# An antibody Fv on the helical face of a ubiquinol-cytochrome C chaperone

The surface covered by this antibody was a mostly helical face of a ubiquinol-cytochrome C chaperone from Hyphomicrobiales. Aromatic and aliphatic side chains lay among charged ones, with the target's N-terminal segment alongside. All structures and effects on binding described here were estimates from computation, and none was measured.

Target sequence: MIFNFFRRGRNDPAVTAVYVAIVAQARQPHFYARLGVPDTLEGRFDMMVLHAVLLFHRFSGEGAAARDFGQKVFDTFFLDMDRSLRELGASDEGMKKKITRMAEVFYGCADAYASALDAGDDAALALALDRNVFMNAPDGAQTESRSLADYTRAASGALAAQDPAAIVAGTLTWIDPAPFGPRSGGTTGANASPERVE

Starting antibody: VH: EVQLVESGGGLVQPGGSLRLSCAASGFNIRFRPMTWVRQAPGKGLEWVSYIYMLSDSTYYADSVKGRFTISRDNSKNTLYLQMNSLRAEDTAVYYCARMFFPLDHSYMDVWGQGTLVTVSS VL: DIQMTQSPSSLSASVGDRVTITCQASQDISDYLNWYQQKPGKAPKLLIYDATSLQTGVPSRFSGSGSGTDFTFTISSLQPEDIATYYCQQSYKYPSTFGQGTKVEIK

The predicted pose of the binder on its target:
Amino acid sequence: MIFNFFRRGRNDPAVTAVYVAIVAQARQPHFYARLGVPDTLEGRFDMMVLHAVLLFHRFSGEGAAARDFGQKVFDTFFLDMDRSLRELGASDEGMKKKITRMAEVFYGCADAYASALDAGDDAALALALDRNVFMNAPDGAQTESRSLADYTRAASGALAAQDPAAIVAGTLTWIDPAPFGPRSGGTTGANASPERVE
Amino acid sequence: EVQLVESGGGLVQPGGSLRLSCAASGFNIRFRPMTWVRQAPGKGLEWVSYIYMLSDSTYYADSVKGRFTISRDNSKNTLYLQMNSLRAEDTAVYYCARMFFPLDHSYMDVWGQGTLVTVSS
Amino acid sequence: DIQMTQSPSSLSASVGDRVTITCQASQDISDYLNWYQQKPGKAPKLLIYDATSLQTGVPSRFSGSGSGTDFTFTISSLQPEDIATYYCQQSYKYPSTFGQGTKVEIK
Repeated sequence: MIFNFFRRGRNDPAVTAVYVAIVAQARQPHFYARLGVPDTLEGRFDMMVLHAVLLFHRFSGEGAAARDFGQKVFDTFFLDMDRSLRELGASDEGMKKKITRMAEVFYGCADAYASALDAGDDAALALALDRNVFMNAPDGAQTESRSLADYTRAASGALAAQDPAAIVAGTLTWIDPAPFGPRSGGTTGANASPERVE
Repeated sequence: EVQLVESGGGLVQPGGSLRLSCAASGFNIRFRPMTWVRQAPGKGLEWVSYIYMLSDSTYYADSVKGRFTISRDNSKNTLYLQMNSLRAEDTAVYYCARMFFPLDHSYMDVWGQGTLVTVSS
Repeated sequence: DIQMTQSPSSLSASVGDRVTITCQASQDISDYLNWYQQKPGKAPKLLIYDATSLQTGVPSRFSGSGSGTDFTFTISSLQPEDIATYYCQQSYKYPSTFGQGTKVEIK
């Protein structure tokens, strides 16, 4: 193994800029406040995984330079998660179990999201998001897996339109999640709006 | 069901070439680092080659460098090992394996059943 | 390259016995040592990763310990199905290397 090779990529300013853009987008309040993503360590991790997978999927058909850049972003993401867990004071044995679990979550999400996007299967994408993002939502929470799926497909399309050379130089643009849901606005929700009751 | 199935082994003369295939099912190969490990008859395990998950970065044992090429076709979910200029010491069962950890310090969490390559005149 | 030396090269023990295998690295590898089981005619199977962590589905009678250069693999109560060759593997530094193997047999 040449593990130390990938640690060298962590100091690339362009890689850092793209990683920061992933983190910033994954923290958009709309996902939590409006779409019902649990605002927990796990829910925030799930949203970072979603956006990382979108980038990696974008680079799947590109040349070696773009794929190598994607690998460096992935390495940065995973190392940052490892560091964060260590800062929470996990024991060495507990730490290894958490890293294993984190990798399993990433692989399951990557497989499910990329396969659904490749197939153009919006229902499969919504089911994958429901299972991976909303499984631990509180009872009675209003969760918007279809709205998140609509966002995800649109974000994938917007990434496809971006110049891979610009992304490799550190410029990544995300779409605004605000237009995507919530779809739940039934009679109770709509009638409860303070703005309509004047 | 995660599975790796190797094929393409056989008898070949010294100096010949052979291409091994490893068909993956139950996971997407493009999100996993992959490796080849070989075992000569009656001998231990020897790492042969490694390919990273998202990039074309590849690595080789010194004993095969310049003669072997690891590659993958993500659309077919298949890993390959092109073996050129084969020598008698390349005679072994060749295993493909999936690496678990996506970063440094990884281990082989899934193995195929292997395919025998015999290099003999 | 990091050389991995296993001891013993082979052993025989009775069902129920505690079995211990050692693995020594030629340099400090922290805890980046893995243990594999290979039953006759079969592919290797991961048992323990990162010196001490038990892979999912592996029986609790298997365990590992150590760090740095000296590592130990233990079967707390040998079972007939544990007849195999066991390999350590360092994953610390390229190229990844395996120990020579330890063949475990039942008396």

Antibody residues are marked HC (heavy chain) or LC (light chain) and numbered sequentially along each chain. Unmarked residues belong to the target. Each candidate was made from the parent, the best design up to that point, and compared with it.

## CDR-H2 and CDR-H3 around the target's phenylalanines

The HC Leu54Pro/LC Tyr94Asn candidate looked, in prediction, like a much worse binder than the starting design. HC Leu54 had rested against Phe56, Gln71 and Phe74, and its backbone had hydrogen-bonded to Gln71. Proline, which is shorter and has no amide hydrogen, lost both Phe74 and that bond. The antibody shifted, and HC Ser55 moved from Asp68 toward Arg67. LC Tyr94 had only grazed Met1 and Ile2, and asparagine made no lasting contact. The proline seemed the likelier cause, although the pairing left this unproven.

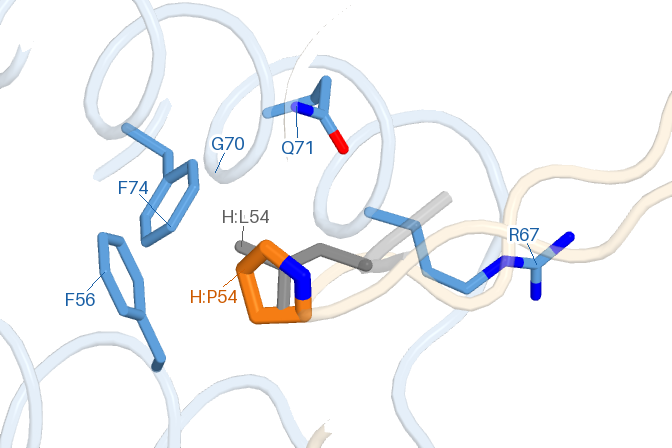
HC Leu54Pro near target Phe56, Gln71 and Phe74, with the old side chain in gray, the new one in orange and target residues in blue. Each close-up shows one of several predicted models, with close polar atoms joined by dashes; the text counts only contacts that most of the models share.

For HC Leu103Phe, the predicted effect on binding was favorable. Leucine had touched Asp75, Phe78 and Leu79, whereas phenylalanine kept Phe78 and reached Phe5 and Ile99. Elsewhere, HC Met53 met Phe106, and HC Asp104 hydrogen-bonded to the backbone of Phe5. The larger ring probably suited this hydrophobic neighborhood by bridging the helical face and the N-terminal segment. This candidate became the parent.

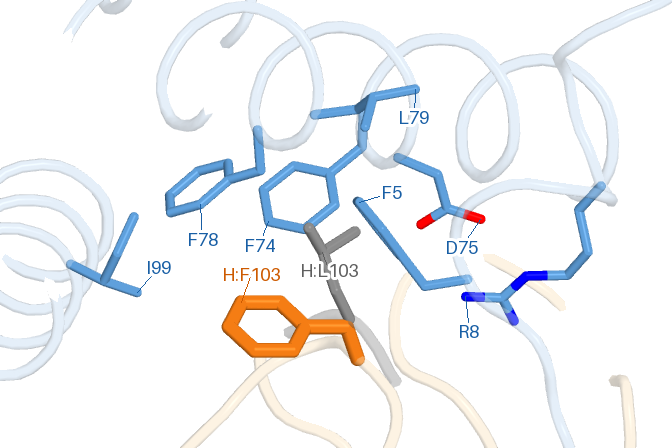
HC Leu103Phe among target Phe5, Asp75, Phe78, Leu79 and Ile99.

When HC Phe101Ile was applied, contact with the target was expected to weaken sharply. The ring had lain across Ile99, Thr100 and Ala103. Isoleucine gave up this packing, and in a shifted arrangement its backbone took over the hydrogen bond to Tyr107 from HC Phe100. HC Pro102 also left Phe74. Hydrophobicity alone seemed insufficient here, perhaps because a branched side chain could not cover the helix as a flat ring did.

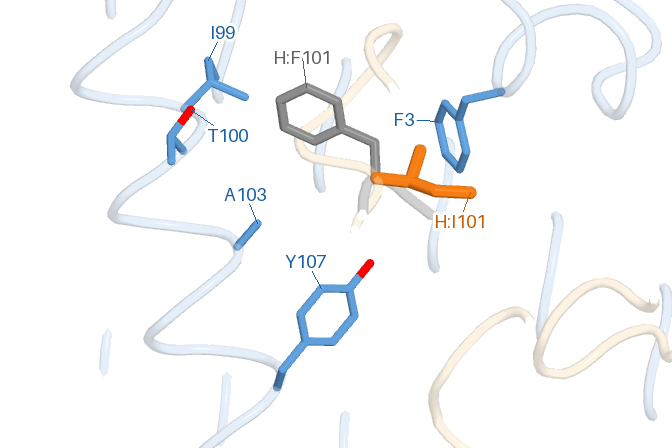
HC Phe101Ile with target Ile99, Thr100, Ala103 and Tyr107.

Carrying HC Leu54Thr, the modelled complex appeared far less stable than the parent's. The antibody could no longer be placed reliably, so no new contacts could be read. Threonine is shorter and more polar than leucine, and presumably could not fill the space between Phe56, Gln71 and Phe74. Together with the earlier proline, it suggested a need for leucine's nonpolar reach.

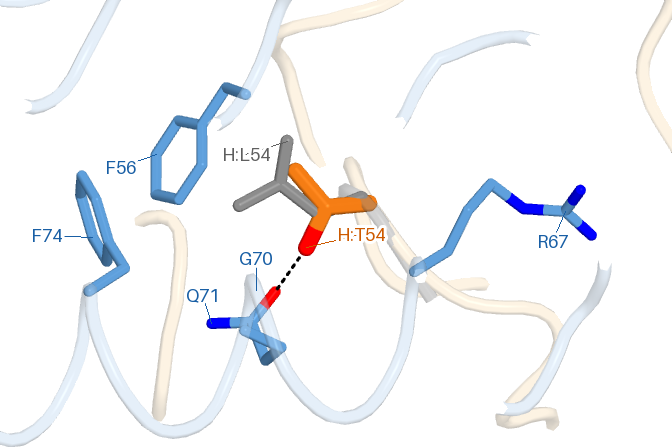
HC Leu54Thr beside target Phe56, Gln71 and Phe74.

HC Arg32Tyr/HC Pro102Met was predicted to be a much poorer binder than the parent, and its position on the target was uncertain. HC Arg32 had leaned on Tyr107, and HC Pro102 on Phe74 and Tyr107. The candidate removed both a long cationic side chain beside an aromatic ring and a constraint on the CDR-H3 backbone. Either loss could have been responsible.

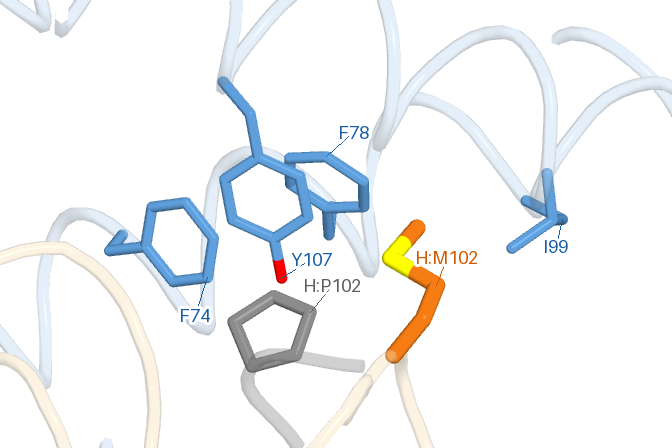
HC Pro102Met, overlaid on the parent's pose, with target Phe74, Phe78, Ile99 and Tyr107.

## The acidic rim and the tip of CDR-H3

The computed effect of HC Asn28Leu/HC Phe103Trp on binding was favorable. HC Asn28 had made a backbone hydrogen bond to Asp111, and leucine lay against that residue. Tryptophan let go of Ile99 but settled among Phe3, Phe5, Phe6, Phe74 and Phe78, while HC Asp104 lost a hydrogen bond to the backbone of Asn4. A broad indole plausibly suited this aromatic cluster, but neither change was tested alone, so the gain belonged to the pair. Both passed into the new parent.

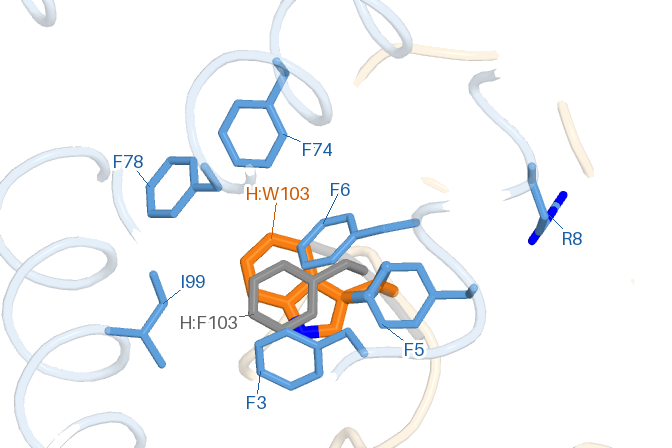
HC Phe103Trp among target Phe3, Phe5, Phe6, Phe74, Phe78 and Ile99.

With HC Ser55Asp/HC Tyr107Phe, the hold on the target was predicted to loosen greatly. HC Ser55 had sat against Asp68 and Gln71. Aspartate retained Gln71 but brought a negative charge close to Asp68, and the neighboring HC Leu54 lost its backbone hydrogen bond to Gln71. HC Tyr107 had only brushed Thr100, and phenylalanine had no persistent partner. Charge repulsion was the most natural explanation, although a role for the missing hydroxyl could not be excluded.

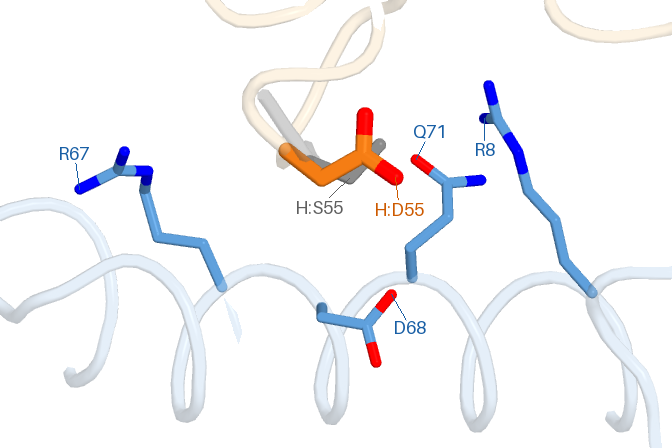
HC Ser55Asp near target Arg67, Asp68 and Gln71.

The complex carrying HC Pro102Val/HC Trp103Leu appeared about as stable as the parent's in the calculation, despite a shift in pose. Valine traded proline's contact with Phe74 for Phe78, Ile99 and Ala103. Leucine kept only Phe78 of the aromatic cluster and turned to Leu79, Asp82 and Ile99. HC Phe101 slipped off Thr100 and Ala103, and HC Phe100 lost its backbone hydrogen bond to Tyr107, though it and HC Met53 now packed on that ring. The new packing apparently balanced the old, and the parent was retained.

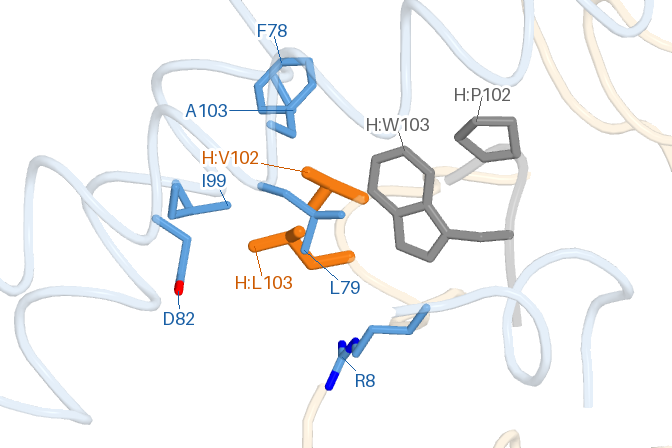
HC Pro102Val/HC Trp103Leu, with the parent overlaid on the new pose, near target Phe78, Leu79, Asp82, Ile99 and Ala103.

## The helix bearing target Tyr107

HC Phe31Ala looked like a far weaker binder in the model, which found no dependable placement for it. The phenylalanine had covered Ala110 and Ala114. Such small residues leave room on a helix for a large partner, and a methyl group probably left that room unfilled.

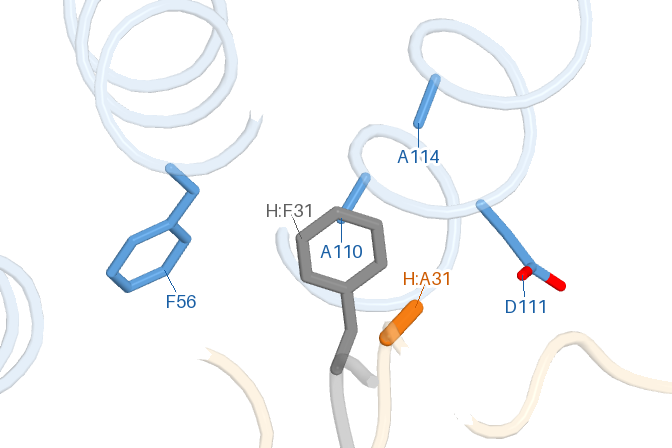
HC Phe31Ala opposite target Ala110, Asp111 and Ala114.

The predicted effect of HC Arg32Ile was strongly unfavorable, again without a well-defined complex. Arginine's only steady partner had been Tyr107, but here the change stood alone and showed how much the position mattered. Arginine can lay its long chain and flat, charged tip against an aromatic ring. Neither isoleucine nor the earlier tyrosine offered that combination, which may explain both results.

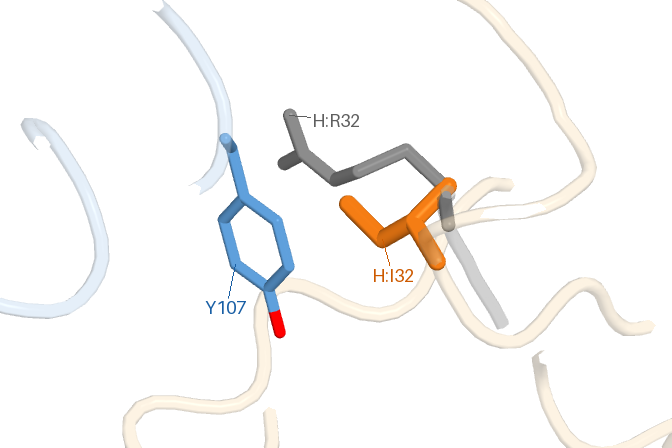
HC Arg32Ile beside target Tyr107.

Once HC Phe100Tyr was introduced, binding was expected to weaken markedly. Phenylalanine had packed on Thr100, Ala103 and Glu104. Tyrosine kept the backbone hydrogen bond to Tyr107 and added a hydrogen bond to Glu104, but lost Ala103, while HC Trp103 parted from Phe74. Accommodating the hydroxyl may have pulled the loop out of its close fit, although these modest differences did not fully explain so large a loss.

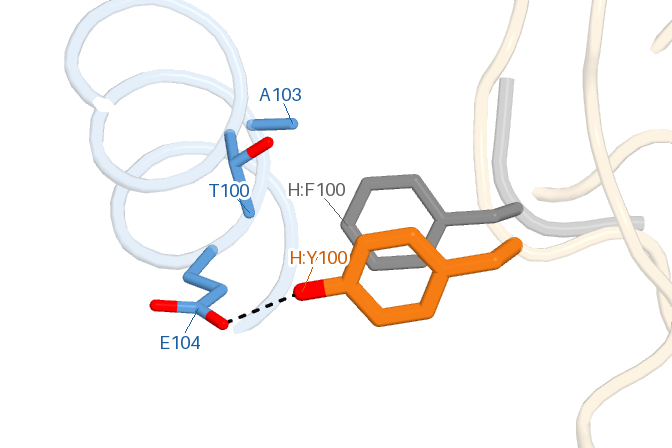
HC Phe100Tyr against target Thr100, Ala103 and Glu104.

## CDR-L3 and the heavy-chain loops beside the N-terminal segment

With LC Tyr94Ser, the computed complex appeared more stable than the parent's. Neither tyrosine nor serine held a steady contact with the target, and the only difference noted was that HC Asp104 left Phe5. The contacts therefore did not explain the gain. The serine was carried forward into the new parent.

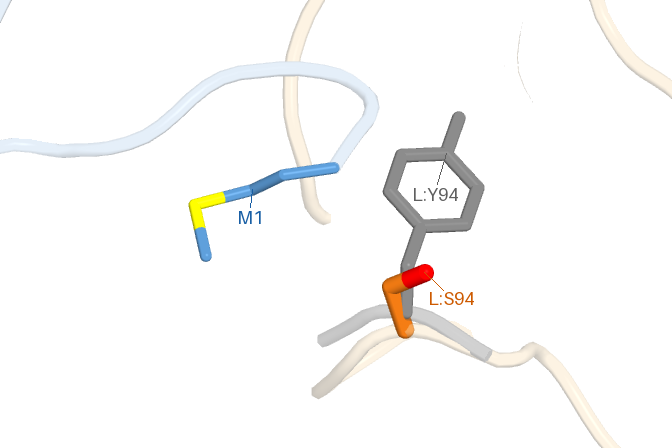
LC Tyr94Ser near target Met1.

HC Met53Gln was predicted to bind less well than the parent. Methionine had lain between Phe74 and Tyr107, whereas glutamine kept Phe74 and exchanged Tyr107 for Gln71. HC Ser55 lost its backbone hydrogen bond to Gln71, and HC Trp103 lost Phe74 while gaining Phe5. At Lys96, LC Asp50 replaced LC Tyr32. A polar amide was probably a poorer fit between aromatic rings than a thioether of similar length.

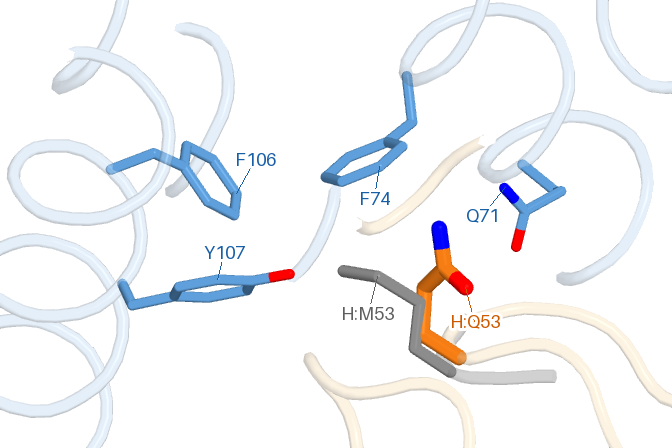
HC Met53Gln with target Gln71, Phe74, Phe106 and Tyr107.

For HC Pro102Val on its own, the computed effect on binding was heavily unfavorable. Valine again left Phe74 for Phe78, Ile99 and Ala103, and the pose moved. HC Leu54 and HC Ser55 lost their backbone hydrogen bonds to Gln71, and the bond to Tyr107 passed from HC Phe100 to HC Phe101. The same valine had been tolerated beside HC Leu103, in a parent that still had LC Tyr94. Its cost thus seemed to depend on context, perhaps because proline shaped the loop to fit the bulky HC Trp103.

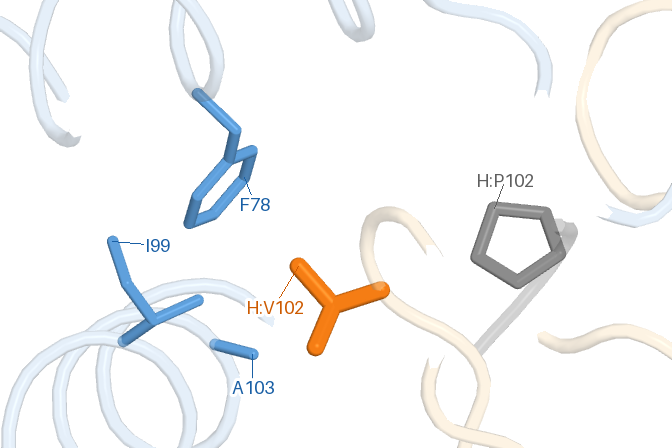
HC Pro102Val, with the parent overlaid on the new pose, near target Phe78, Ile99 and Ala103.

When HC Ser57Glu was applied, binding was expected to persist essentially unchanged. Serine had scarcely reached Asp68, while glutamate formed a salt bridge with Arg8. An ion pair at the edge of an interface may gain little over the hydration it displaces, which could account for the result. The change was not kept.

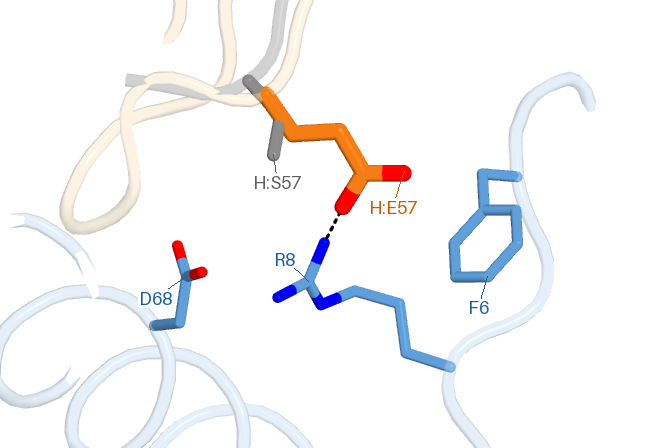
HC Ser57Glu near target Phe6, Arg8 and Asp68.

## The interface as a whole

The best design was the LC Tyr94Ser candidate, which differed from the start by HC Asn28Leu/HC Leu103Trp/LC Tyr94Ser. It was predicted to bind far better than the starting antibody, and its interface was modelled with confidence.

Final antibody: VH: EVQLVESGGGLVQPGGSLRLSCAASGFLIRFRPMTWVRQAPGKGLEWVSYIYMLSDSTYYADSVKGRFTISRDNSKNTLYLQMNSLRAEDTAVYYCARMFFPWDHSYMDVWGQGTLVTVSS VL: DIQMTQSPSSLSASVGDRVTITCQASQDISDYLNWYQQKPGKAPKLLIYDATSLQTGVPSRFSGSGSGTDFTFTISSLQPEDIATYYCQQSYKSPSTFGQGTKVEIK

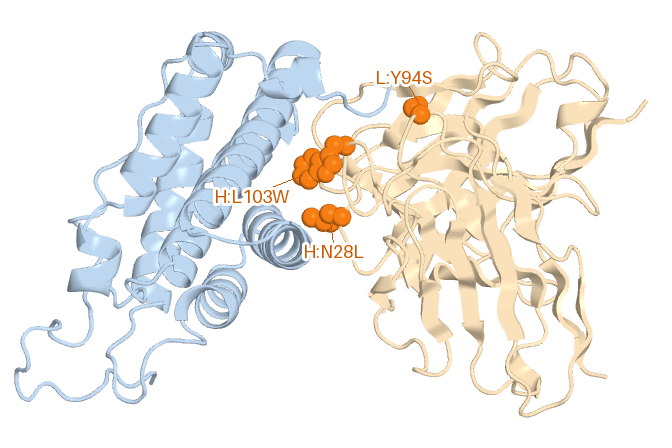
The final complex, with the target in pale blue, the antibody in pale orange and the side chains that differ from the start as orange spheres.

The predictions favored a largely nonpolar heavy-chain surface of closely matched shape. It comprised HC Phe31 over Ala110 and Ala114, HC Leu54 against Phe56 and Phe74, HC Met53 between Phe74 and Tyr107, and HC Phe100 and HC Phe101 along the helix from Ile99 to Glu104. They also favored arginine at HC 32 against Tyr107 and a large aromatic residue at HC 103 near Phe78 and the N-terminal phenylalanines, with proline preceding the tryptophan. Leucine at HC 28 was supported only as part of a pair, and serine at LC 94 without a structural explanation.

Backbone hydrogen bonds to Gln71, Tyr107 and Asp111 accompanied this packing. Salt bridges from HC Arg30 to Asp118, HC Asp56 to Arg67 and LC Asp31 to Lys96 were also present, though never tested. The predictions argued against shrinking the central side chains, making them more polar and, more tentatively, placing an acid next to Asp68. An added hydrogen bond or salt bridge did not by itself improve predicted binding.